# Designing a nanobody against ribosomal protein L34e

The site on 50S ribosomal protein L34e from a Syntrophomonadaceae bacterium posed a problem of mixed chemistry. Its helices, strands and loops placed nonpolar side chains among charged and polar groups. A binder had to cover this surface while compensating any polar group that it cut off from water.

Target sequence: MKPKKKVSPKRNEIIRRMGNAIREGNAMLDRYAVRLKEGTRCGVCSREGRTMVRLAYNDGQEAYLGKTCARYVLDYANSDAIS

Starting nanobody (VHH, 121 residues): QVQLQESGGGLEQPGGSLRLSCATSGVRFHTAIYGWYRQAPGKQRELVATFRNFGSTNYADFVEGRFTISRDNAKNTVYLQMNGLRPEDTAVYYCHAEEPDVFERTSKNYWGQGTQVTVSS

Here is the predicted structure of the unmutated complex.
Amino acid sequence: MKPKKKVSPKRNEIIRRMGNAIREGNAMLDRYAVRLKEGTRCGVCSREGRTMVRLAYNDGQEAYLGKTCARYVLDYANSDAIS
Amino acid sequence: QVQLQESGGGLEQPGGSLRLSCATSGVRFHTAIYGWYRQAPGKQRELVATFRNFGSTNYADFVEGRFTISRDNAKNTVYLQMNGLRPEDTAVYYCHAEEPDVFERTSKNYWGQGTQVTVSS
Repeated sequence: MKPKKKVSPKRNEIIRRMGNAIREGNAMLDRYAVRLKEGTRCGVCSREGRTMVRLAYNDGQEAYLGKTCARYVLDYANSDAIS
Repeated sequence: QVQLQESGGGLEQPGGSLRLSCATSGVRFHTAIYGWYRQAPGKQRELVATFRNFGSTNYADFVEGRFTISRDNAKNTVYLQMNGLRPEDTAVYYCHAEEPDVFERTSKNYWGQGTQVTVSS
């Protein structure tokens, strides 16, 4: 049984912080997702996966995002640019 | 509807300056990858500058430090400041935006209509 995709308040706050970092020029997503050698946990939802996109911060920190969470972060980051 | 609209071209003397602007709409401005290209008559379109976040920028060798790519996030606009203009810089300059599809490993590419830069000899 696949879990429902409701986003908790805590996960929404993480999405907003990541999206704002992108909007402000302090973080960027890699162009494409990669298949990691080992499973890693999504920086938003903590679910483990191997197909992830990296979110890199200008201070050298990084997080990995699964497909759904990356889509939420991208949509939030660009919400002021697409009417 | 994605639109890229260049402006700021014109006629200049050698050693002069121009600032090109690329106003964007409909594109995911904060996550798109921007560049400036140029094409002289009878030549292939060539990269001039590519702007990326974190101050990462790439310039073609012929730029020789004379041009600077920049952006204004509040205006969704990308710029090319061109200093020390030479007759060989004469070309149509195009704004380019790439929107990656992160999970399909493909990109959408958008081009403006171009703005003419002419440097007299």

All structures and binding outcomes here were computational estimates, and none was measured. Each variant was made from the running best and compared with it, beginning with the starting design. Residues were numbered sequentially along each chain rather than by an antibody scheme, and CDR1, CDR2 and CDR3 denote the nanobody's binding loops.

## 1. Arg52Leu

In our computational screen, Arg52Leu in CDR2 was predicted to leave binding about unchanged. Neither the arginine nor the leucine held a steady contact with the target, which may explain why removing the charge mattered little. Elsewhere, binder Pro100 and Ser107 lost their contacts with target Tyr32, with no evident net cost. The mutation was not carried forward.

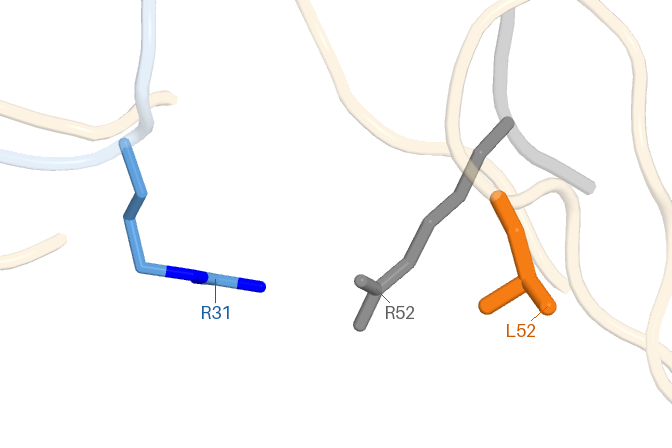
Arg52Leu is shown with target Arg31, with the old side chain in gray, the new one in orange and the target residue in blue. These views use one predicted model apiece and draw its polar contacts as dashes; a bond that most other predictions lack is treated as absent in the text.

## 2. Glu98Leu

With Glu98Leu in CDR3, the binder was expected to hold the target less avidly. Glu98 had formed a salt bridge with Arg31 in a target loop, an interaction that leucine could not supply. The variant could not be placed reliably on the target, so the loss of charge pairing was a plausible cause rather than a demonstrated one. Glu98 was retained.

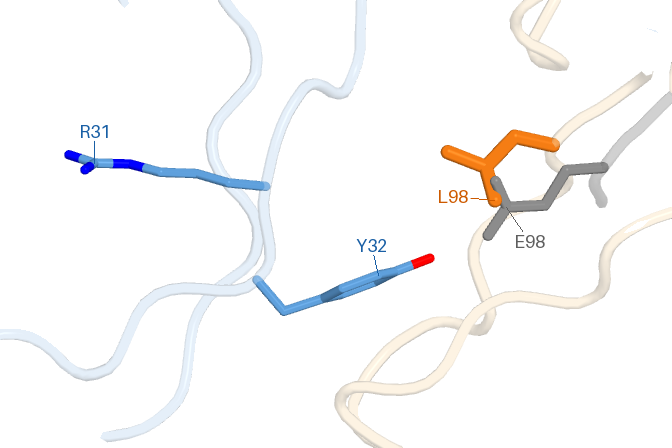
Glu98Leu is shown with target Arg31 and Tyr32.

## 3. Glu98Pro

The Glu98Pro variant, modelled in complex with the target, was seemingly a much weaker binder. It too removed the carboxylate that paired with target Arg31, and it too gave no dependable binding geometry. Proline also restricts the backbone and lacks an amide hydrogen, so distortion at the base of CDR3 may have added to the penalty. The starting design remained the running best.

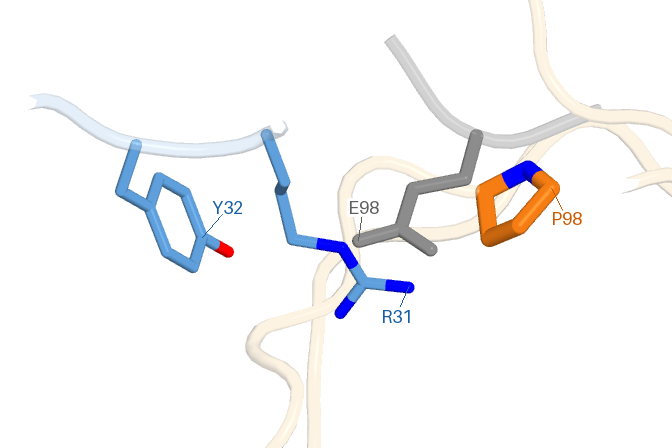
The Glu98Pro variant is laid onto the earlier design's pose, with target Arg31 and Tyr32 drawn.

## 4. Phe29Leu

With Phe29Leu in place in CDR1, the target was predicted to be engaged less well than by the running best. Phe29 had made a backbone hydrogen bond to target Asn78, which leucine could in principle also have made. That contact therefore did not explain the result, and the variant's placement was uncertain. The aromatic ring may have helped to shape the loop, and it was kept.

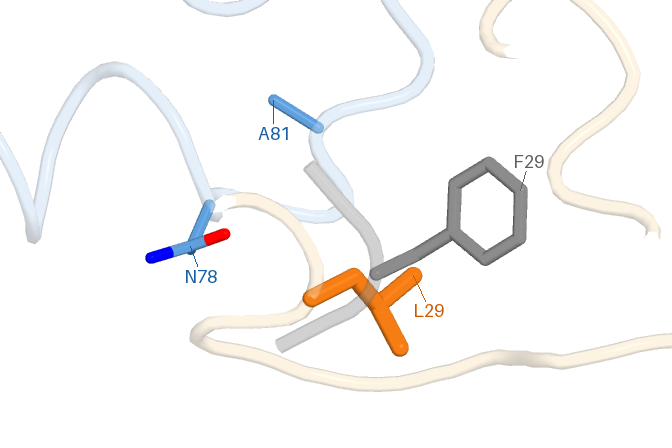
Phe29Leu is shown with target Asn78 and Ala81.

## 5. Val27Pro

Val27Pro in CDR1 likely made a poorer binder than the running best, according to the prediction. Val27 had only grazed target Ala81 and Ile82, leaving little direct contact to lose, and the variant yielded no trustworthy complex. One possibility was that proline bent the backbone leading into binder residues 28 to 31, which lay against a target helix. The mutation was dropped.

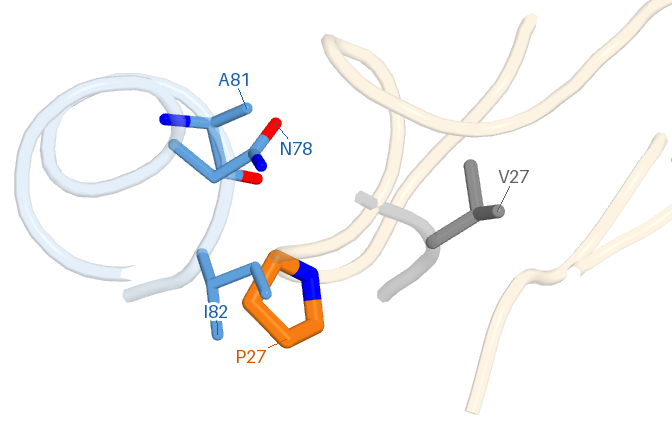
The Val27Pro variant is laid onto the earlier design's pose, with target Asn78, Ala81 and Ile82 drawn.

## 6. Ser107Met

Engineered into CDR3 of the running best, Ser107Met greatly loosened predicted binding. The serine had formed a hydrogen bond with target Tyr32, whereas the methionine variant had no well-defined position on the target. That bond had also vanished with Arg52Leu at no clear cost, so its loss alone seemed an insufficient explanation. The longer methionine may also have crowded the loop. Ser107 stayed.

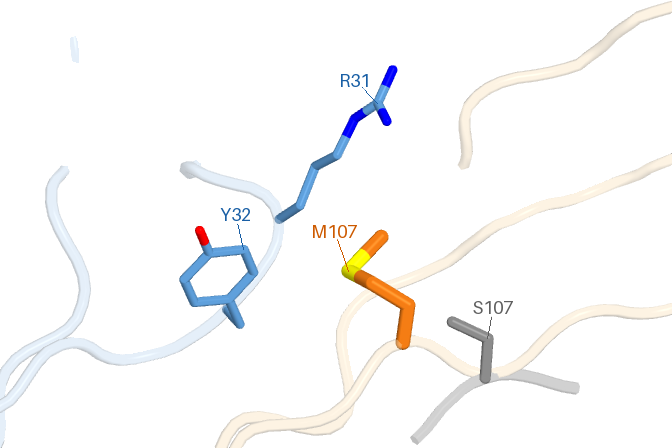
Ser107Met is shown with target Arg31 and Tyr32.

## 7. Arg28Leu

In our computational screen, Arg28Leu in CDR1 was predicted to weaken binding. Arg28 had formed a salt bridge with Asp75 on a target helix and rested against target Asn78 and Ile82. Leucine offered nonpolar surface but neither the charge nor the reach of arginine. This probably contributed to the decline, although the new complex was too uncertain for contacts to be assigned. Arg28 was retained.

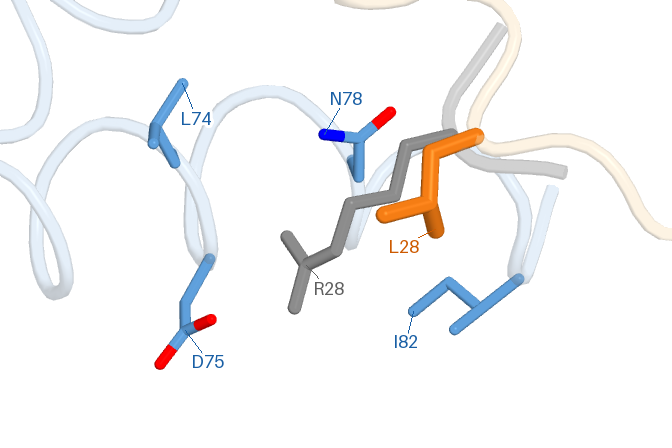
Arg28Leu is shown with target Leu74, Asp75, Asn78 and Ile82.

## 8. Arg105Tyr

With Arg105Tyr in CDR3, the binder was expected to hold the target more avidly. Arg105 had lain against target Tyr32 and donated a hydrogen bond to the backbone of target Ala33. The tyrosine gave up that bond and packed against both residues.

A flat, relatively rigid ring may have covered this loop better than a flexible arginine, with a smaller cost for shedding water. Arg105Tyr was carried forward in the new running best.

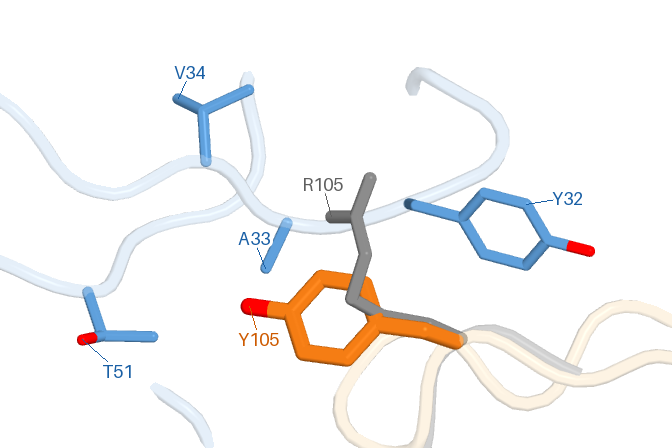
Arg105Tyr is shown with target Tyr32, Ala33, Val34 and Thr51.

## 9. His30Tyr

The His30Tyr variant, modelled in complex with the target, was seemingly a stronger binder. In CDR1, His30 had contacted target Arg23 and Asn78, with a backbone hydrogen bond to Asn78 and a further hydrogen bond to target Asp80. Tyrosine lost the Asp80 bond, preserved the other interactions and reached target Ala81.

In CDR2, binder Asn53 also gained hydrogen bonds to the backbone of target Ile22 and Ala27 and settled against Gly25. The benefit could have come from the larger ring, from this adjustment or from both. His30Tyr joined Arg105Tyr in the running best.

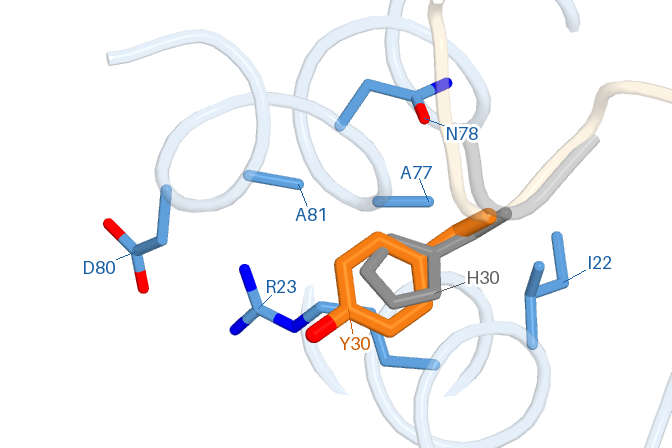
His30Tyr is shown with target Ile22, Arg23, Ala77, Asn78, Asp80 and Ala81.

## 10. Phe103Val

With Phe103Val in place in CDR3, modelled engagement of the target was far worse than for the running best. The phenyl ring had nestled among target Ala33, Thr51, Met52, Val53, Gly66, Lys67 and Ala70, where loops, a strand and a helix met. Valine merely brushed target Lys67 and Arg71, apparently too short to fill this largely nonpolar pocket.

Binder Val102 gained contact with target Leu74 but lost its packing against Ala33. Packing was also lost between binder Ser56 and target Met28, and between binder Glu98 and target Arg31. Phe103 was retained.

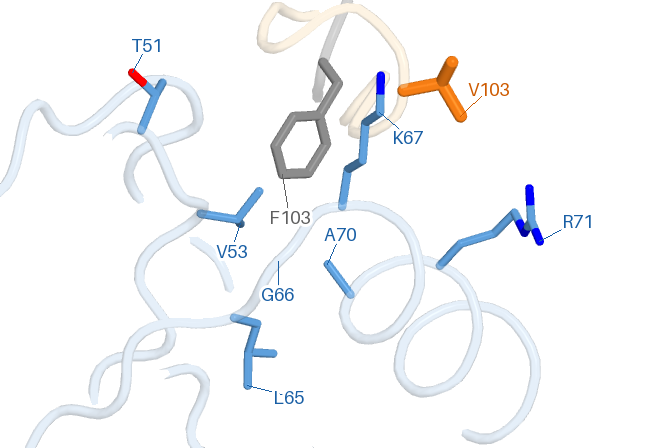
Phe103Val is shown with target Thr51, Val53, Leu65, Gly66, Lys67, Ala70 and Arg71.

## 11. Phe103Tyr

Phe103Tyr in the nanobody was predicted to give a poorer binder than the running best. The tyrosine lay against target Lys67 and Arg71 instead of occupying the phenylalanine's pocket, and the binder shifted. Its added hydroxyl may have lacked either room or a hydrogen-bond partner inside.

Binder Pro100 and Val102 gained contacts with target Leu74 and Ala70, respectively. However, binder Arg28 lost a hydrogen bond to the Leu74 backbone and approached the like charge of target Arg71, while binder Asn53 let go of target Ile22 and Gly25. The variant was set aside.

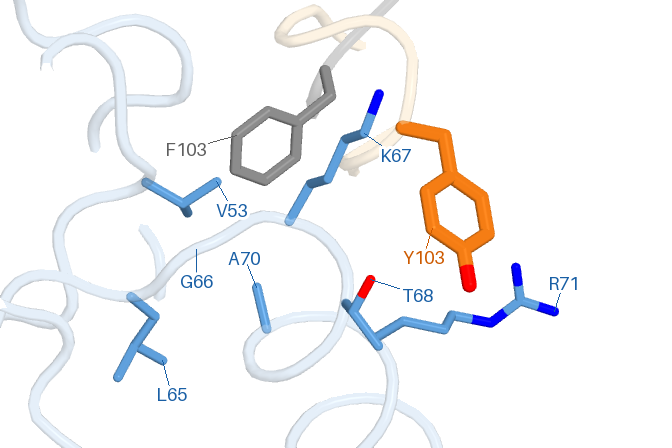
Phe103Tyr is shown with target Val53, Leu65, Gly66, Lys67, Thr68, Ala70 and Arg71.

## 12. Phe54Pro

Engineered into CDR2 of the running best, Phe54Pro tightened predicted binding. Phe54 had spread across target Asn26, Ala27, Met28, Ala56, Tyr57 and Asn58, whereas proline rested only on target Gly25. Binder Asn53 also lost its interactions with target Ile22, Gly25 and Ala27.

These contact changes did not explain the improvement. Proline may have stabilized a favorable turn in CDR2, but that remained conjecture. Phe54Pro was carried forward alongside His30Tyr and Arg105Tyr.

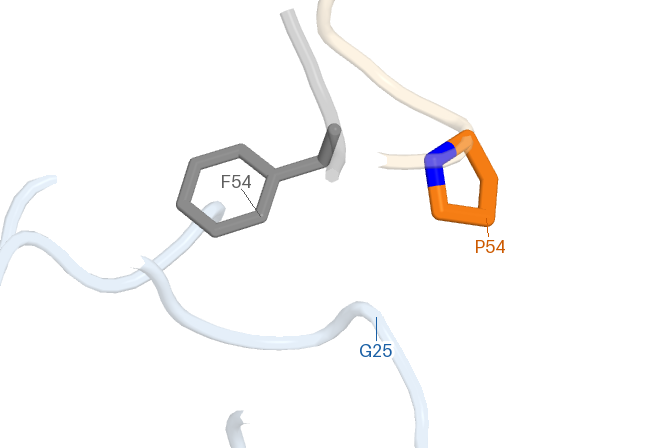
Phe54Pro is shown with target Gly25, with the old binder laid onto the new pose.

## 13. Thr106Gln

In our computational screen, Thr106Gln in CDR3 was predicted to leave binding essentially as it was. Both threonine and glutamine made only glancing contact with target Tyr32. The position seemed peripheral enough to accept a longer polar side chain without profiting from it. The running best kept Thr106.

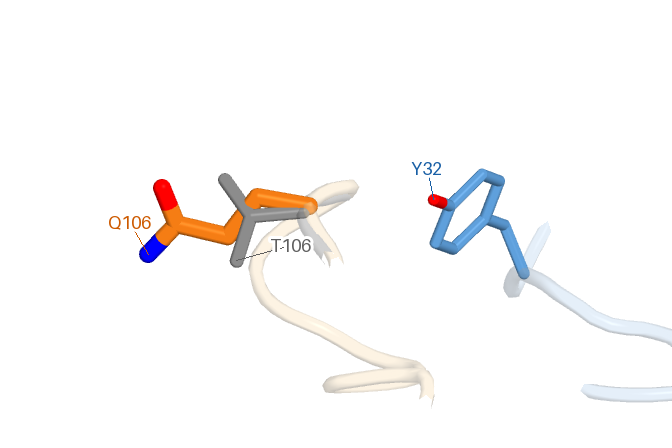
Thr106Gln is shown with target Tyr32.

## 14. Phe103Tyr in the Pro54 background

With Phe103Tyr, now made alongside Pro54, the binder was expected to hold the target far less avidly. The ring again left its pocket for target Lys67 and Arg71, and the binder again moved. Binder Arg52, which by now reached the target, lost a hydrogen bond to the backbone of target Leu29, and binder Ser56 parted from target Met28.

Binder Ile33, Asn53 and Pro100 gained packing against target Met28, Gly25 and Tyr32, respectively, and Arg52 was no longer close to the like charge of target Arg31. These changes evidently did not compensate. The repeated displacement supported the inference that the pocket accommodated a hydroxyl poorly, and Phe103 stayed.

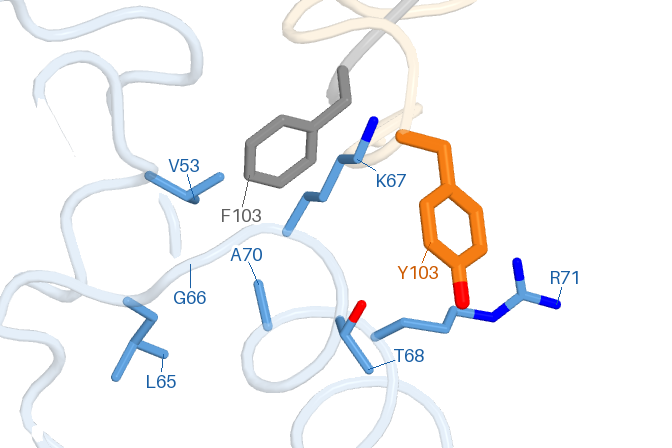
Phe103Tyr is shown with target Val53, Leu65, Gly66, Lys67, Thr68, Ala70 and Arg71.

## 15. Arg28Thr

The Arg28Thr variant, modelled in complex with the target, was seemingly a weaker binder. Threonine preserved the packing against target Asn78 but lost the salt bridge to Asp75 and the hydrogen bond to the Leu74 backbone. A polar replacement had now fallen short, as nonpolar leucine had, suggesting that this CDR1 position depended on arginine's length and positive charge. The mutation was not kept.

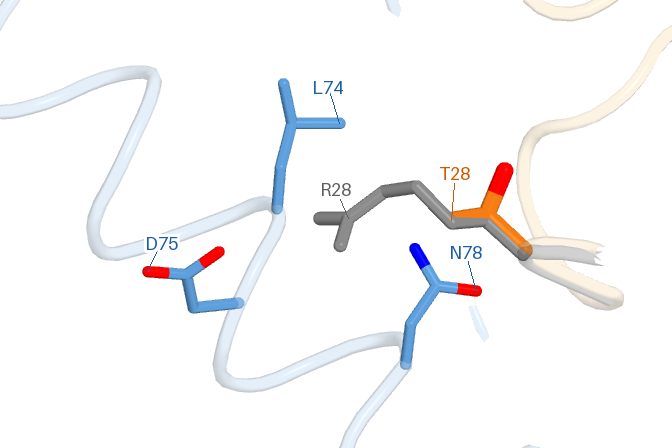
Arg28Thr is shown with target Leu74, Asp75 and Asn78.

## 16. Glu98Ile

With Glu98Ile in place in CDR3, the target was predicted to be engaged far less well than by the running best. Glutamate had both packed against target Arg31 and paired with its charge, while isoleucine found no lasting contact. Binder Arg52 lost its bond to target Leu29 and its proximity to Arg31, and binder Ser56 left target Met28.

New packing of binder Pro100 against target Tyr32, and of binder Val102 against target Ala70 and Arg71, did not make up the difference. Leucine, proline and isoleucine all lacked the negative charge, which was the simplest common explanation for their results. Glu98 was retained.

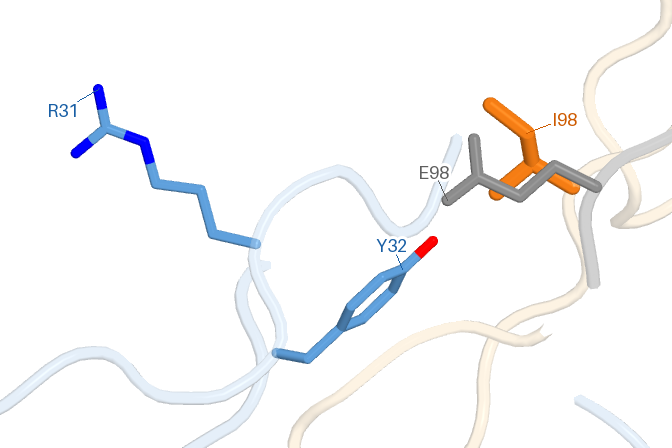
Glu98Ile is shown with target Arg31 and Tyr32.

## The final design and what the target favored

The overall best design carried His30Tyr, Phe54Pro and Arg105Tyr. It was predicted to bind far better than the starting nanobody, and its interface was modelled with confidence.

Final sequence: QVQLQESGGGLEQPGGSLRLSCATSGVRFYTAIYGWYRQAPGKQRELVATFRNPGSTNYADFVEGRFTISRDNAKNTVYLQMNGLRPEDTAVYYCHAEEPDVFEYTSKNYWGQGTQVTVSS

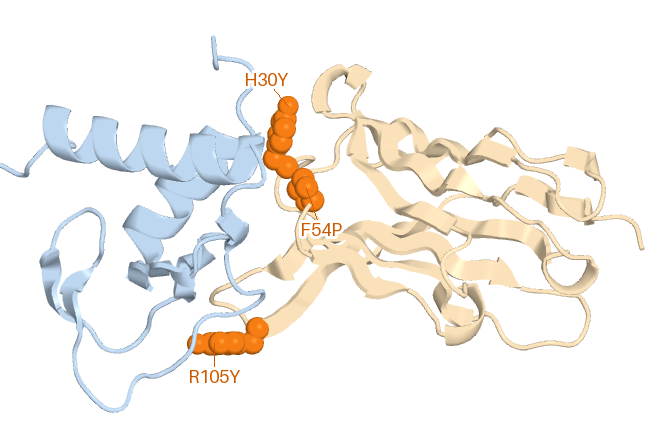
The whole final complex is shown with the target in pale blue, the binder in pale orange and the side chains that differ from the start as orange spheres.

In CDR3, the predictions favored glutamate at 98 to pair with target Arg31, and phenylalanine at 103 to fill the pocket around target Val53 and Ala70. Beside target Tyr32, they favored tyrosine at 105 and the small, polar serine at 107. Binder Val102 shared a backbone hydrogen bond with target Ala33, and binder Glu104 formed a salt bridge with target Lys67, although neither position was varied.

In CDR1, the preferred residues were arginine at 28, reaching target Asp75, and tyrosine at 30, lying against target Arg23 and Asn78. In CDR2, proline was preferred to phenylalanine at 54 despite its smaller footprint. The substitutions tried at binder positions 52 and 106 made little predicted difference.

The predictions argued against removing the charge at binder position 28 or 98, shrinking Phe103 or adding a hydroxyl to it, and placing proline at 27, leucine at 29 or methionine at 107. Overall, they favored a binder that kept its salt bridges and matched each aromatic side chain to the size and polarity of the surface beneath it.